Biochemist: The target is a Lactococcus Spx/MgsR family RNA polymerase-binding regulatory protein: MIKLFSSTNCSSSKKMKQWLITNKLEFEEISILENTLLKKDILRILSLTETGVEEIISKRSSAYKKLSKIIDFDALTLNSLVELIVQNQKLLRRPLVVDEHRLQVGYNEDDIRKFLPRKVRQLGLITAIENVRIWDQAK

The starting nanobody, numbered sequentially, is: QVQLVETGGGLVQPGGSLRLSCTASGFTINNKFMTWYRQAPGKQRELVAVIHDGSDYTNYTDSVRGRFTISRDNTKNMVYLQMNSLKPEDTAVYYCNVLDSDSWGQGTQVTVSS

Backbone model:
């Protein structure tokens, strides 16, 4: 089950949502702007990161710039960091897409294909290979 | 009803000390980042100090570092600001709040006269 964590004023969130619809993938959309993420959602997202919180925090956001003037994010324990994010969900990069095993941060047309069923991914590769062969033969 | 009530302000000479208290009601301060802000006449509110999980994490704006100490008592649902070595530029209305909340109390006036 795919969860899309998004915001209405984010073009990348809109692109991600449209991609999920176009590929007929079922998903639940959860709005970041209304501070609707629960602590458990943030912990789940963190568990799917490879390097931790740096993957999901938007350091260019106005929220980050404002808070970093007085909060040293590197000095926080995990518990404190999770609570900071719960209180200030505009810190999160968006969109975030998760299922049981995968996390995607931001819209990337190639990277998001990992959410497609294996059969669909394999068919796409076969089609690309055949197009290259046809192009080469037509030279 | 969510409320924050600040007390302990007053008139003090430069170099003096005051201790501000903040009583929260209608919510618990447990596991929240709690703050003190101040607003001098004609200026915007500025963040002064922040605390989370008792005294595990604290930080201060540079102008008050070493002079002010934020603390809290979760059992009383209270936050404190100990202000030492006060300067005229510390004159402001002081507010406590949950970090990044738009809901403000009345504040408490601190006046450092020289």

Structural biologist: All structures and binding changes here are computed, not measured.

Biochemist: Does mutating the nanobody's Phe33 to Leu and Asn59 to Lys weaken or strengthen its grip?

Structural biologist: It greatly weakens the predicted grip, leaving no reliable pose. Originally, Phe33 in CDR1 lies against target Ile71, Leu76, Ser80, Leu84 and Gln87, while Asn59 in CDR2 hydrogen-bonds to the target's Ile70 backbone. Either loss could matter.

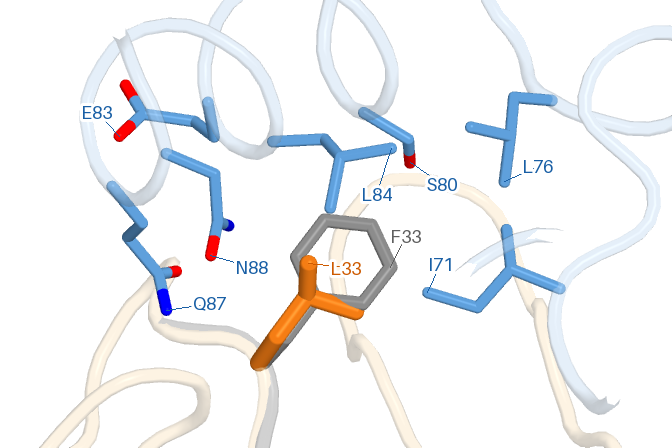
Phe33 to Leu, overlaid on the earlier pose near Ile71, Leu76 and Leu84, with the old side chain gray, the new orange and target residues blue. The close-ups each come from a single predicted structure, whose polar contacts are dashed; the text follows the consensus of the predictions, so the two can differ.

Biochemist: Is binding enhanced by Asn31 to Ser with Leu99 to Ile?

Structural biologist: No, predicted binding is essentially unaltered. In CDR3, Ile99 keeps leucine's contact with target Leu67 and adds Ile71, Leu84 and Gln87. But Ser31 only grazes target Glu83, and the nanobody's Tyr57 loses its hydrogen bond to the Ile70 backbone, perhaps offsetting that.

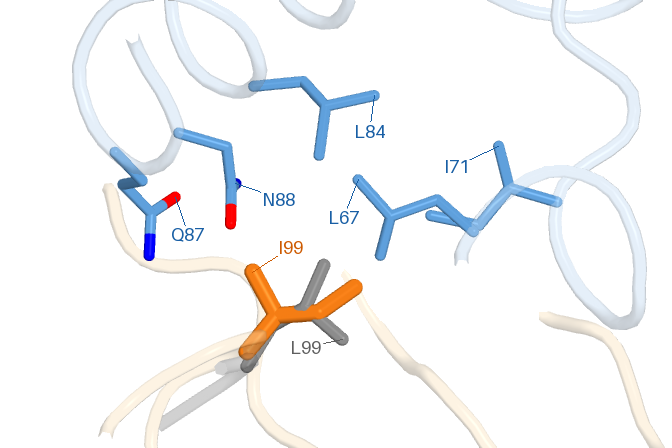
Leu99 to Ile, with target Leu67, Ile71 and Leu84.

Biochemist: Does Val50 to Thr with Leu99 to Ile gain or lose affinity?

Structural biologist: Neither; predicted affinity barely moves. Ile99 again reaches target Ile71, but the more polar Thr50 in CDR2 lets go of it, keeping only Ile70. The starting design remains the running best.

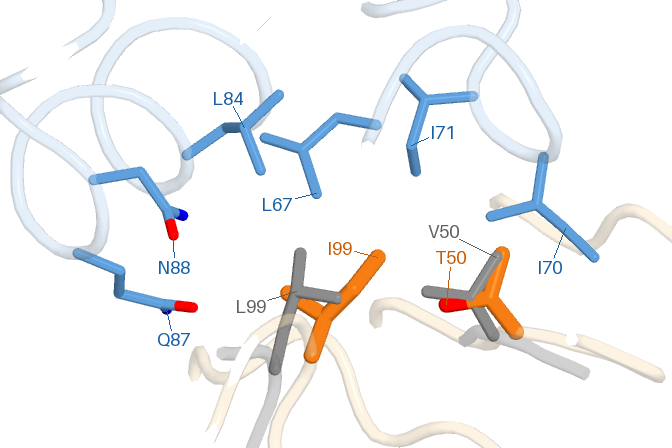
Val50 to Thr and Leu99 to Ile, with target Leu67, Ile70 and Ile71.

Biochemist: Is Lys32 to Tyr with Val98 to Asn favourable?

Structural biologist: No, it is predicted to be strongly unfavourable, with no dependable pose. Both original residues merely brush target Gln87, so contacts don't explain this.

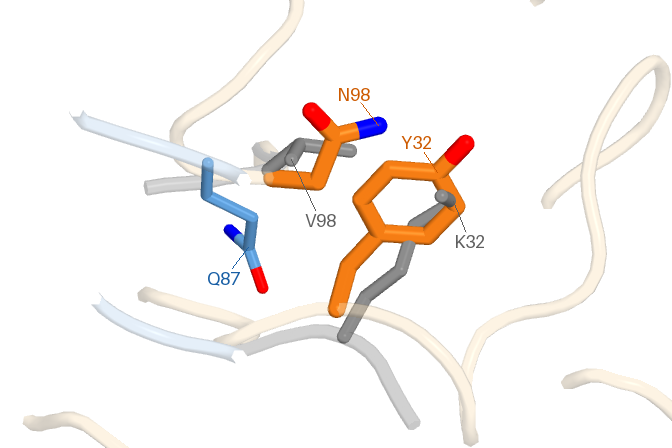
Lys32 to Tyr and Val98 to Asn, overlaid on the earlier pose beside target Gln87.

Biochemist: Does Tyr57 to Arg with Asp100 to Glu hurt binding?

Structural biologist: Yes, it hurts in the model, and the pose becomes uncertain. Tyr57 covered target Ile71 and Leu76 and hydrogen-bonded to the backbone of Ile70 and Asp72; Asp100 formed a salt bridge with target Lys66. Arginine may suit that greasy patch poorly, though glutamate's extra length could also contribute.

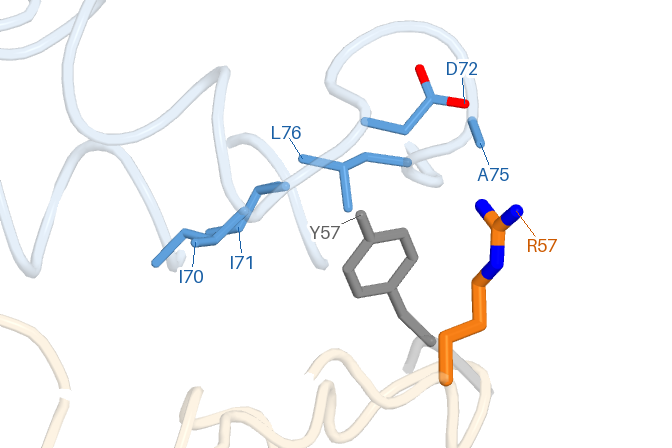
Tyr57 to Arg, with target Ile71, Asp72 and Leu76.

Biochemist: Do Phe33 to Tyr and Tyr57 to Leu loosen or tighten the grip?

Structural biologist: They loosen it sharply in the prediction, and no trustworthy pose emerges. One brings a hydroxyl to a largely hydrophobic site; the other removes a ring and its hydrogen-bonding group.

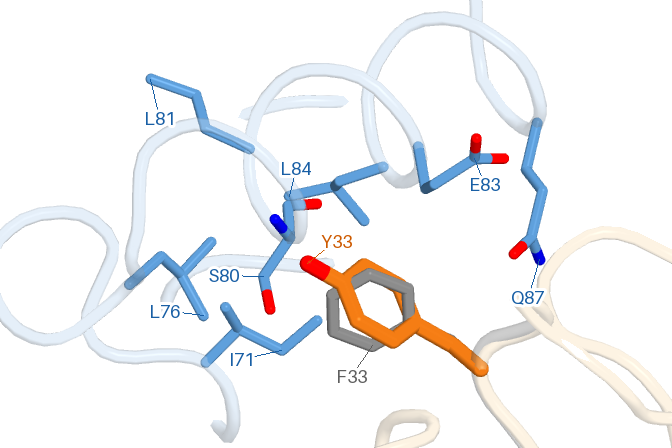
Phe33 to Tyr, overlaid on the earlier pose near target Ile71, Ser80 and Leu84.

Biochemist: Do Asn31 to Gly and His52 to Asn enhance binding?

Structural biologist: Yes, predicted binding is enhanced, making this the running best. Asn52 keeps histidine's hydrogen bond to target Ser80 without pressing on Ser80 and Glu83, and Gly31 also eases off Glu83. Less crowding may help, although the nanobody's Asp53 now sits near that like-charged glutamate.

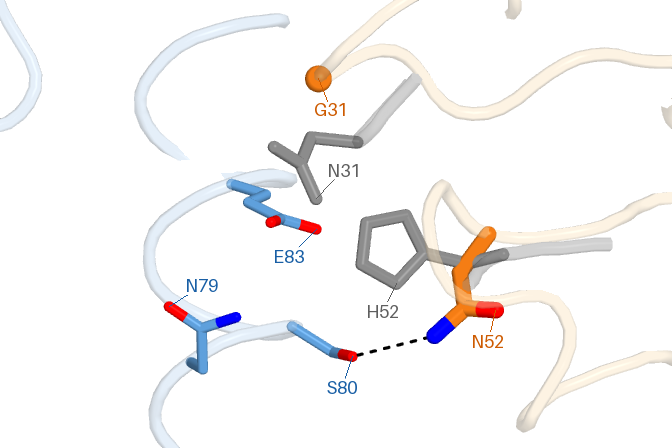
Asn31 to Gly and His52 to Asn, with target Ser80 and Glu83.

Biochemist: On that background, does Lys32 to Leu with Asp100 to Asn gain or lose affinity?

Structural biologist: It gains predicted affinity, and both mutations join the running best. Leu32 rests against target Gln87, which lysine hardly reached. Asn100 trades the salt bridge for hydrogen bonds to target Lys66 and Asn88. Either could be responsible.

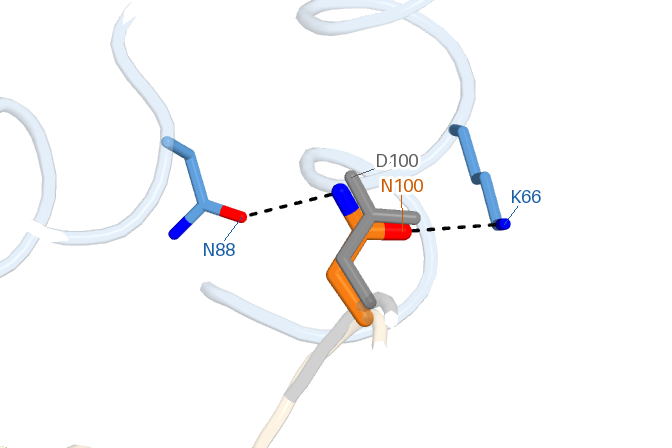
Asp100 to Asn, with target Lys66 and Asn88.

Biochemist: Is Gly31 back to Asn, with Tyr57 to Leu, a favourable change?

Structural biologist: No, the model finds it highly unfavourable. Asn31 regains target Glu83, but Leu57, while keeping Ala75 and Leu76, loses Ile71 and the Asp72 backbone hydrogen bond. The nanobody's Val50 and Leu99 also leave Ile71, suggesting that tyrosine helps hold this hydrophobic cluster together.

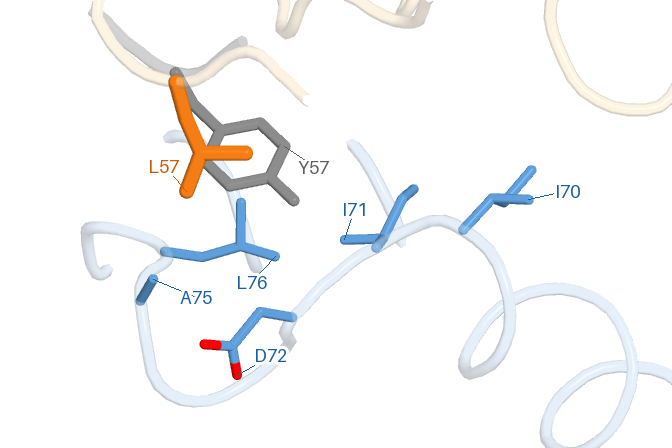
Tyr57 to Leu, with target Ile71, Asp72, Ala75 and Leu76.

Biochemist: Does Phe33 to Tyr with Leu99 to Val hurt?

Structural biologist: Yes, computed binding suffers. Tyr33 gains a hydrogen bond to the target's Ser80 backbone but loses Leu76. In the running best, Leu99 spans target Leu67, Ile70 and Ile71; valine seems too short, only skimming the surface.

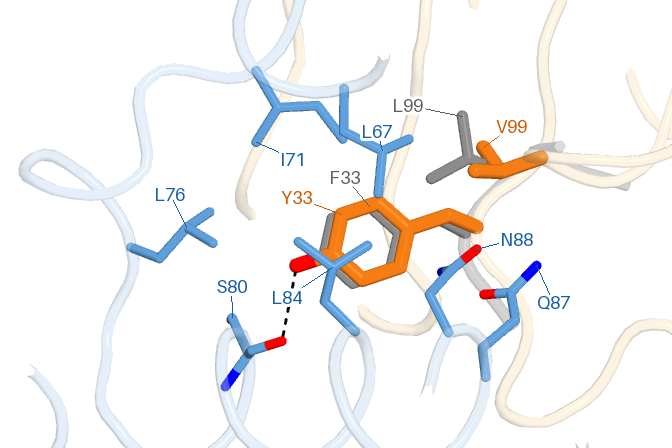
Phe33 to Tyr and Leu99 to Val, with target Leu67, Leu76 and Ser80.

Biochemist: Do Leu32 to His and Asn100 to Ser weaken or strengthen the grip?

Structural biologist: They weaken it, by prediction. His32 scarcely meets target Gln87, and the shorter Ser100 bonds to Asn88 but misses Lys66. A new hydrogen bond from the nanobody's Leu99 backbone to Gln87 apparently cannot compensate.

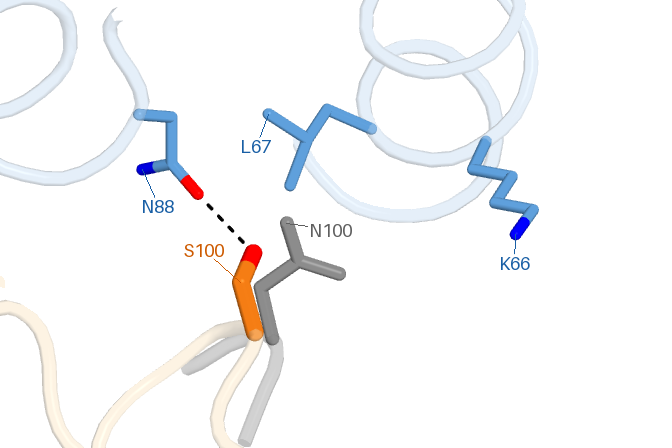
Asn100 to Ser, with target Lys66 and Asn88.

Biochemist: Is binding enhanced by Phe33 to Tyr with Leu99 to Phe?

Structural biologist: No, modelled binding is diminished. Tyr33 again loses target Leu76. Phe99 keeps leucine's partners and adds Leu84, but the nanobody's Tyr57 slips off Ile71 and Ala75, and its Asn100 releases Lys66. The added bulk may displace neighbours.

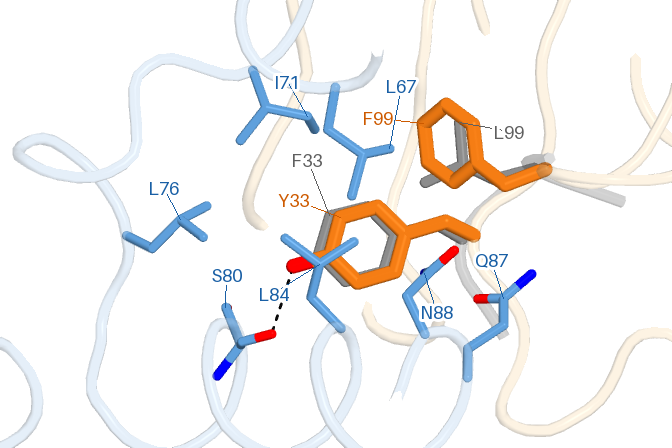
Phe33 to Tyr and Leu99 to Phe, with target Ile71, Leu76 and Leu84.

Biochemist: Does Gly31 to Lys with Val98 to His gain or lose affinity?

Structural biologist: It loses predicted affinity. Lys31 forms no salt bridge with target Glu83, and His98, like valine, only grazes Gln87. The harm may be indirect, since the nanobody's Leu99 leaves Ile70 and Ile71 and its Asn100 loses Lys66.

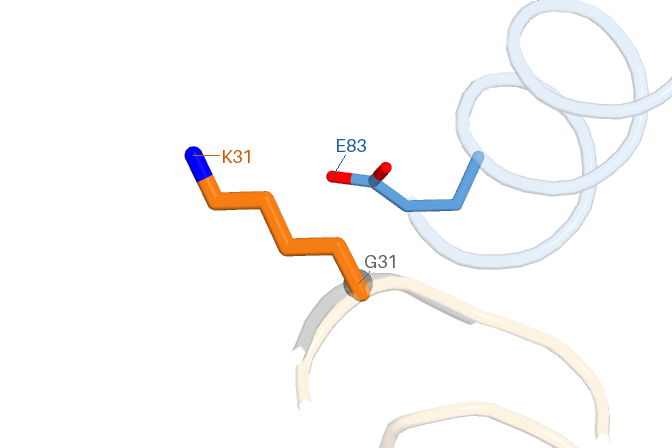
Gly31 to Lys, with target Glu83.

Biochemist: Is Phe33 to Leu with Tyr57 to Leu favourable?

Structural biologist: No, it is computed to be very unfavourable, without a credible pose. Both rings lay against target Ile71 and Leu76, and leucine probably cannot replace their broad surfaces.

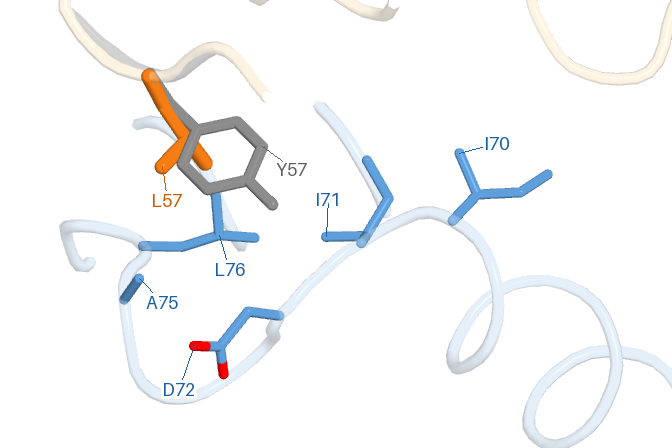
Tyr57 to Leu, overlaid on the earlier pose near target Ile71, Asp72 and Leu76.

Biochemist: Does Leu32 to Phe with Leu99 to Ser hurt binding?

Structural biologist: Yes, predicted binding falls. Phe32 still leans on target Gln87, but small, polar Ser99 gives up the packing against Leu67, Ile70 and Ile71, the likelier cause. The nanobody's Asn100 also loses Lys66.

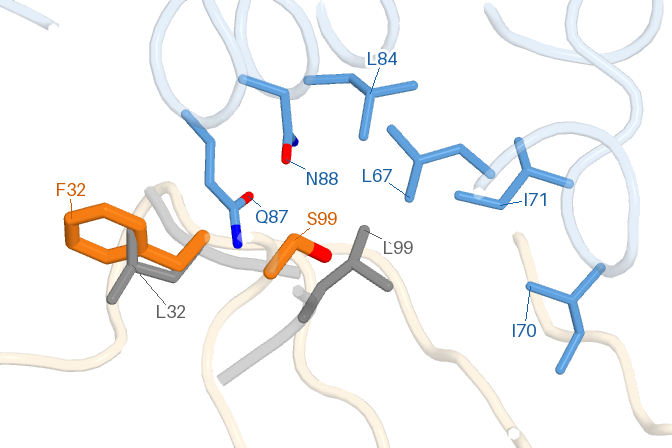
Leu32 to Phe and Leu99 to Ser, with target Leu67, Ile70, Ile71 and Gln87.

Biochemist: Do Asp53 to Ala and Asn100 back to Asp weaken or strengthen the grip?

Structural biologist: Neither; the predicted grip is essentially unchanged, so the running best stands. Ala53 removes the like charge beside target Glu83, while Asp100 restores the Lys66 salt bridge but drops the Asn88 hydrogen bond. Both could be neutral, or they could cancel.

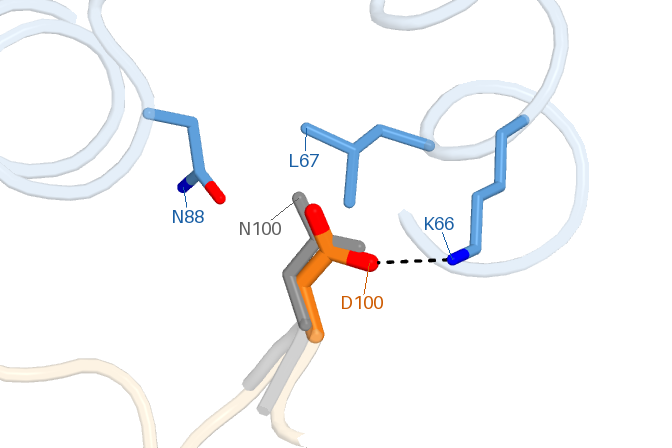
Asn100 to Asp, with target Lys66 and Asn88.

Biochemist: Which design is best overall?

Structural biologist: The one carrying Asn31 to Gly, Lys32 to Leu, His52 to Asn and Asp100 to Asn. It is predicted to bind far better than the start, with moderate confidence in its interface: QVQLVETGGGLVQPGGSLRLSCTASGFTINGLFMTWYRQAPGKQRELVAVINDGSDYTNYTDSVRGRFTISRDNTKNMVYLQMNSLKPEDTAVYYCNVLNSDSWGQGTQVTVSS

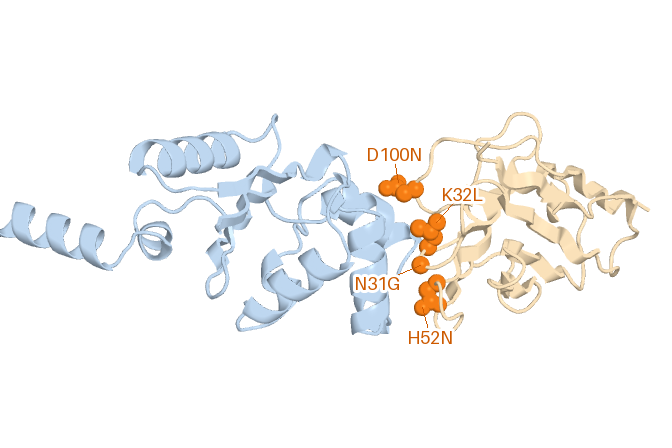
The final complex, with the target pale blue, the nanobody pale orange and mutated side chains as orange spheres.

Biochemist: What does this target want from a binder?

Structural biologist: The predictions favour covering its hydrophobic, largely helical patch of Leu67, Ile70, Ile71, Leu76 and Leu84. On the nanobody, that means aromatic Phe33 and Tyr57, a medium-sized aliphatic residue at 99, and support from Leu47 and Val50. Around these, they favour Gly31, Leu32 against target Gln87, and short polar side chains: Asn52 for target Ser80, Asn59 for the Ile70 backbone, and Asn or Asp at 100 for Lys66.

Mutations always came in pairs, so individual effects are inferred. Still, the predictions argue against replacing either aromatic, even Phe33 with tyrosine, shrinking or enlarging residue 99, or introducing polar residues at 98.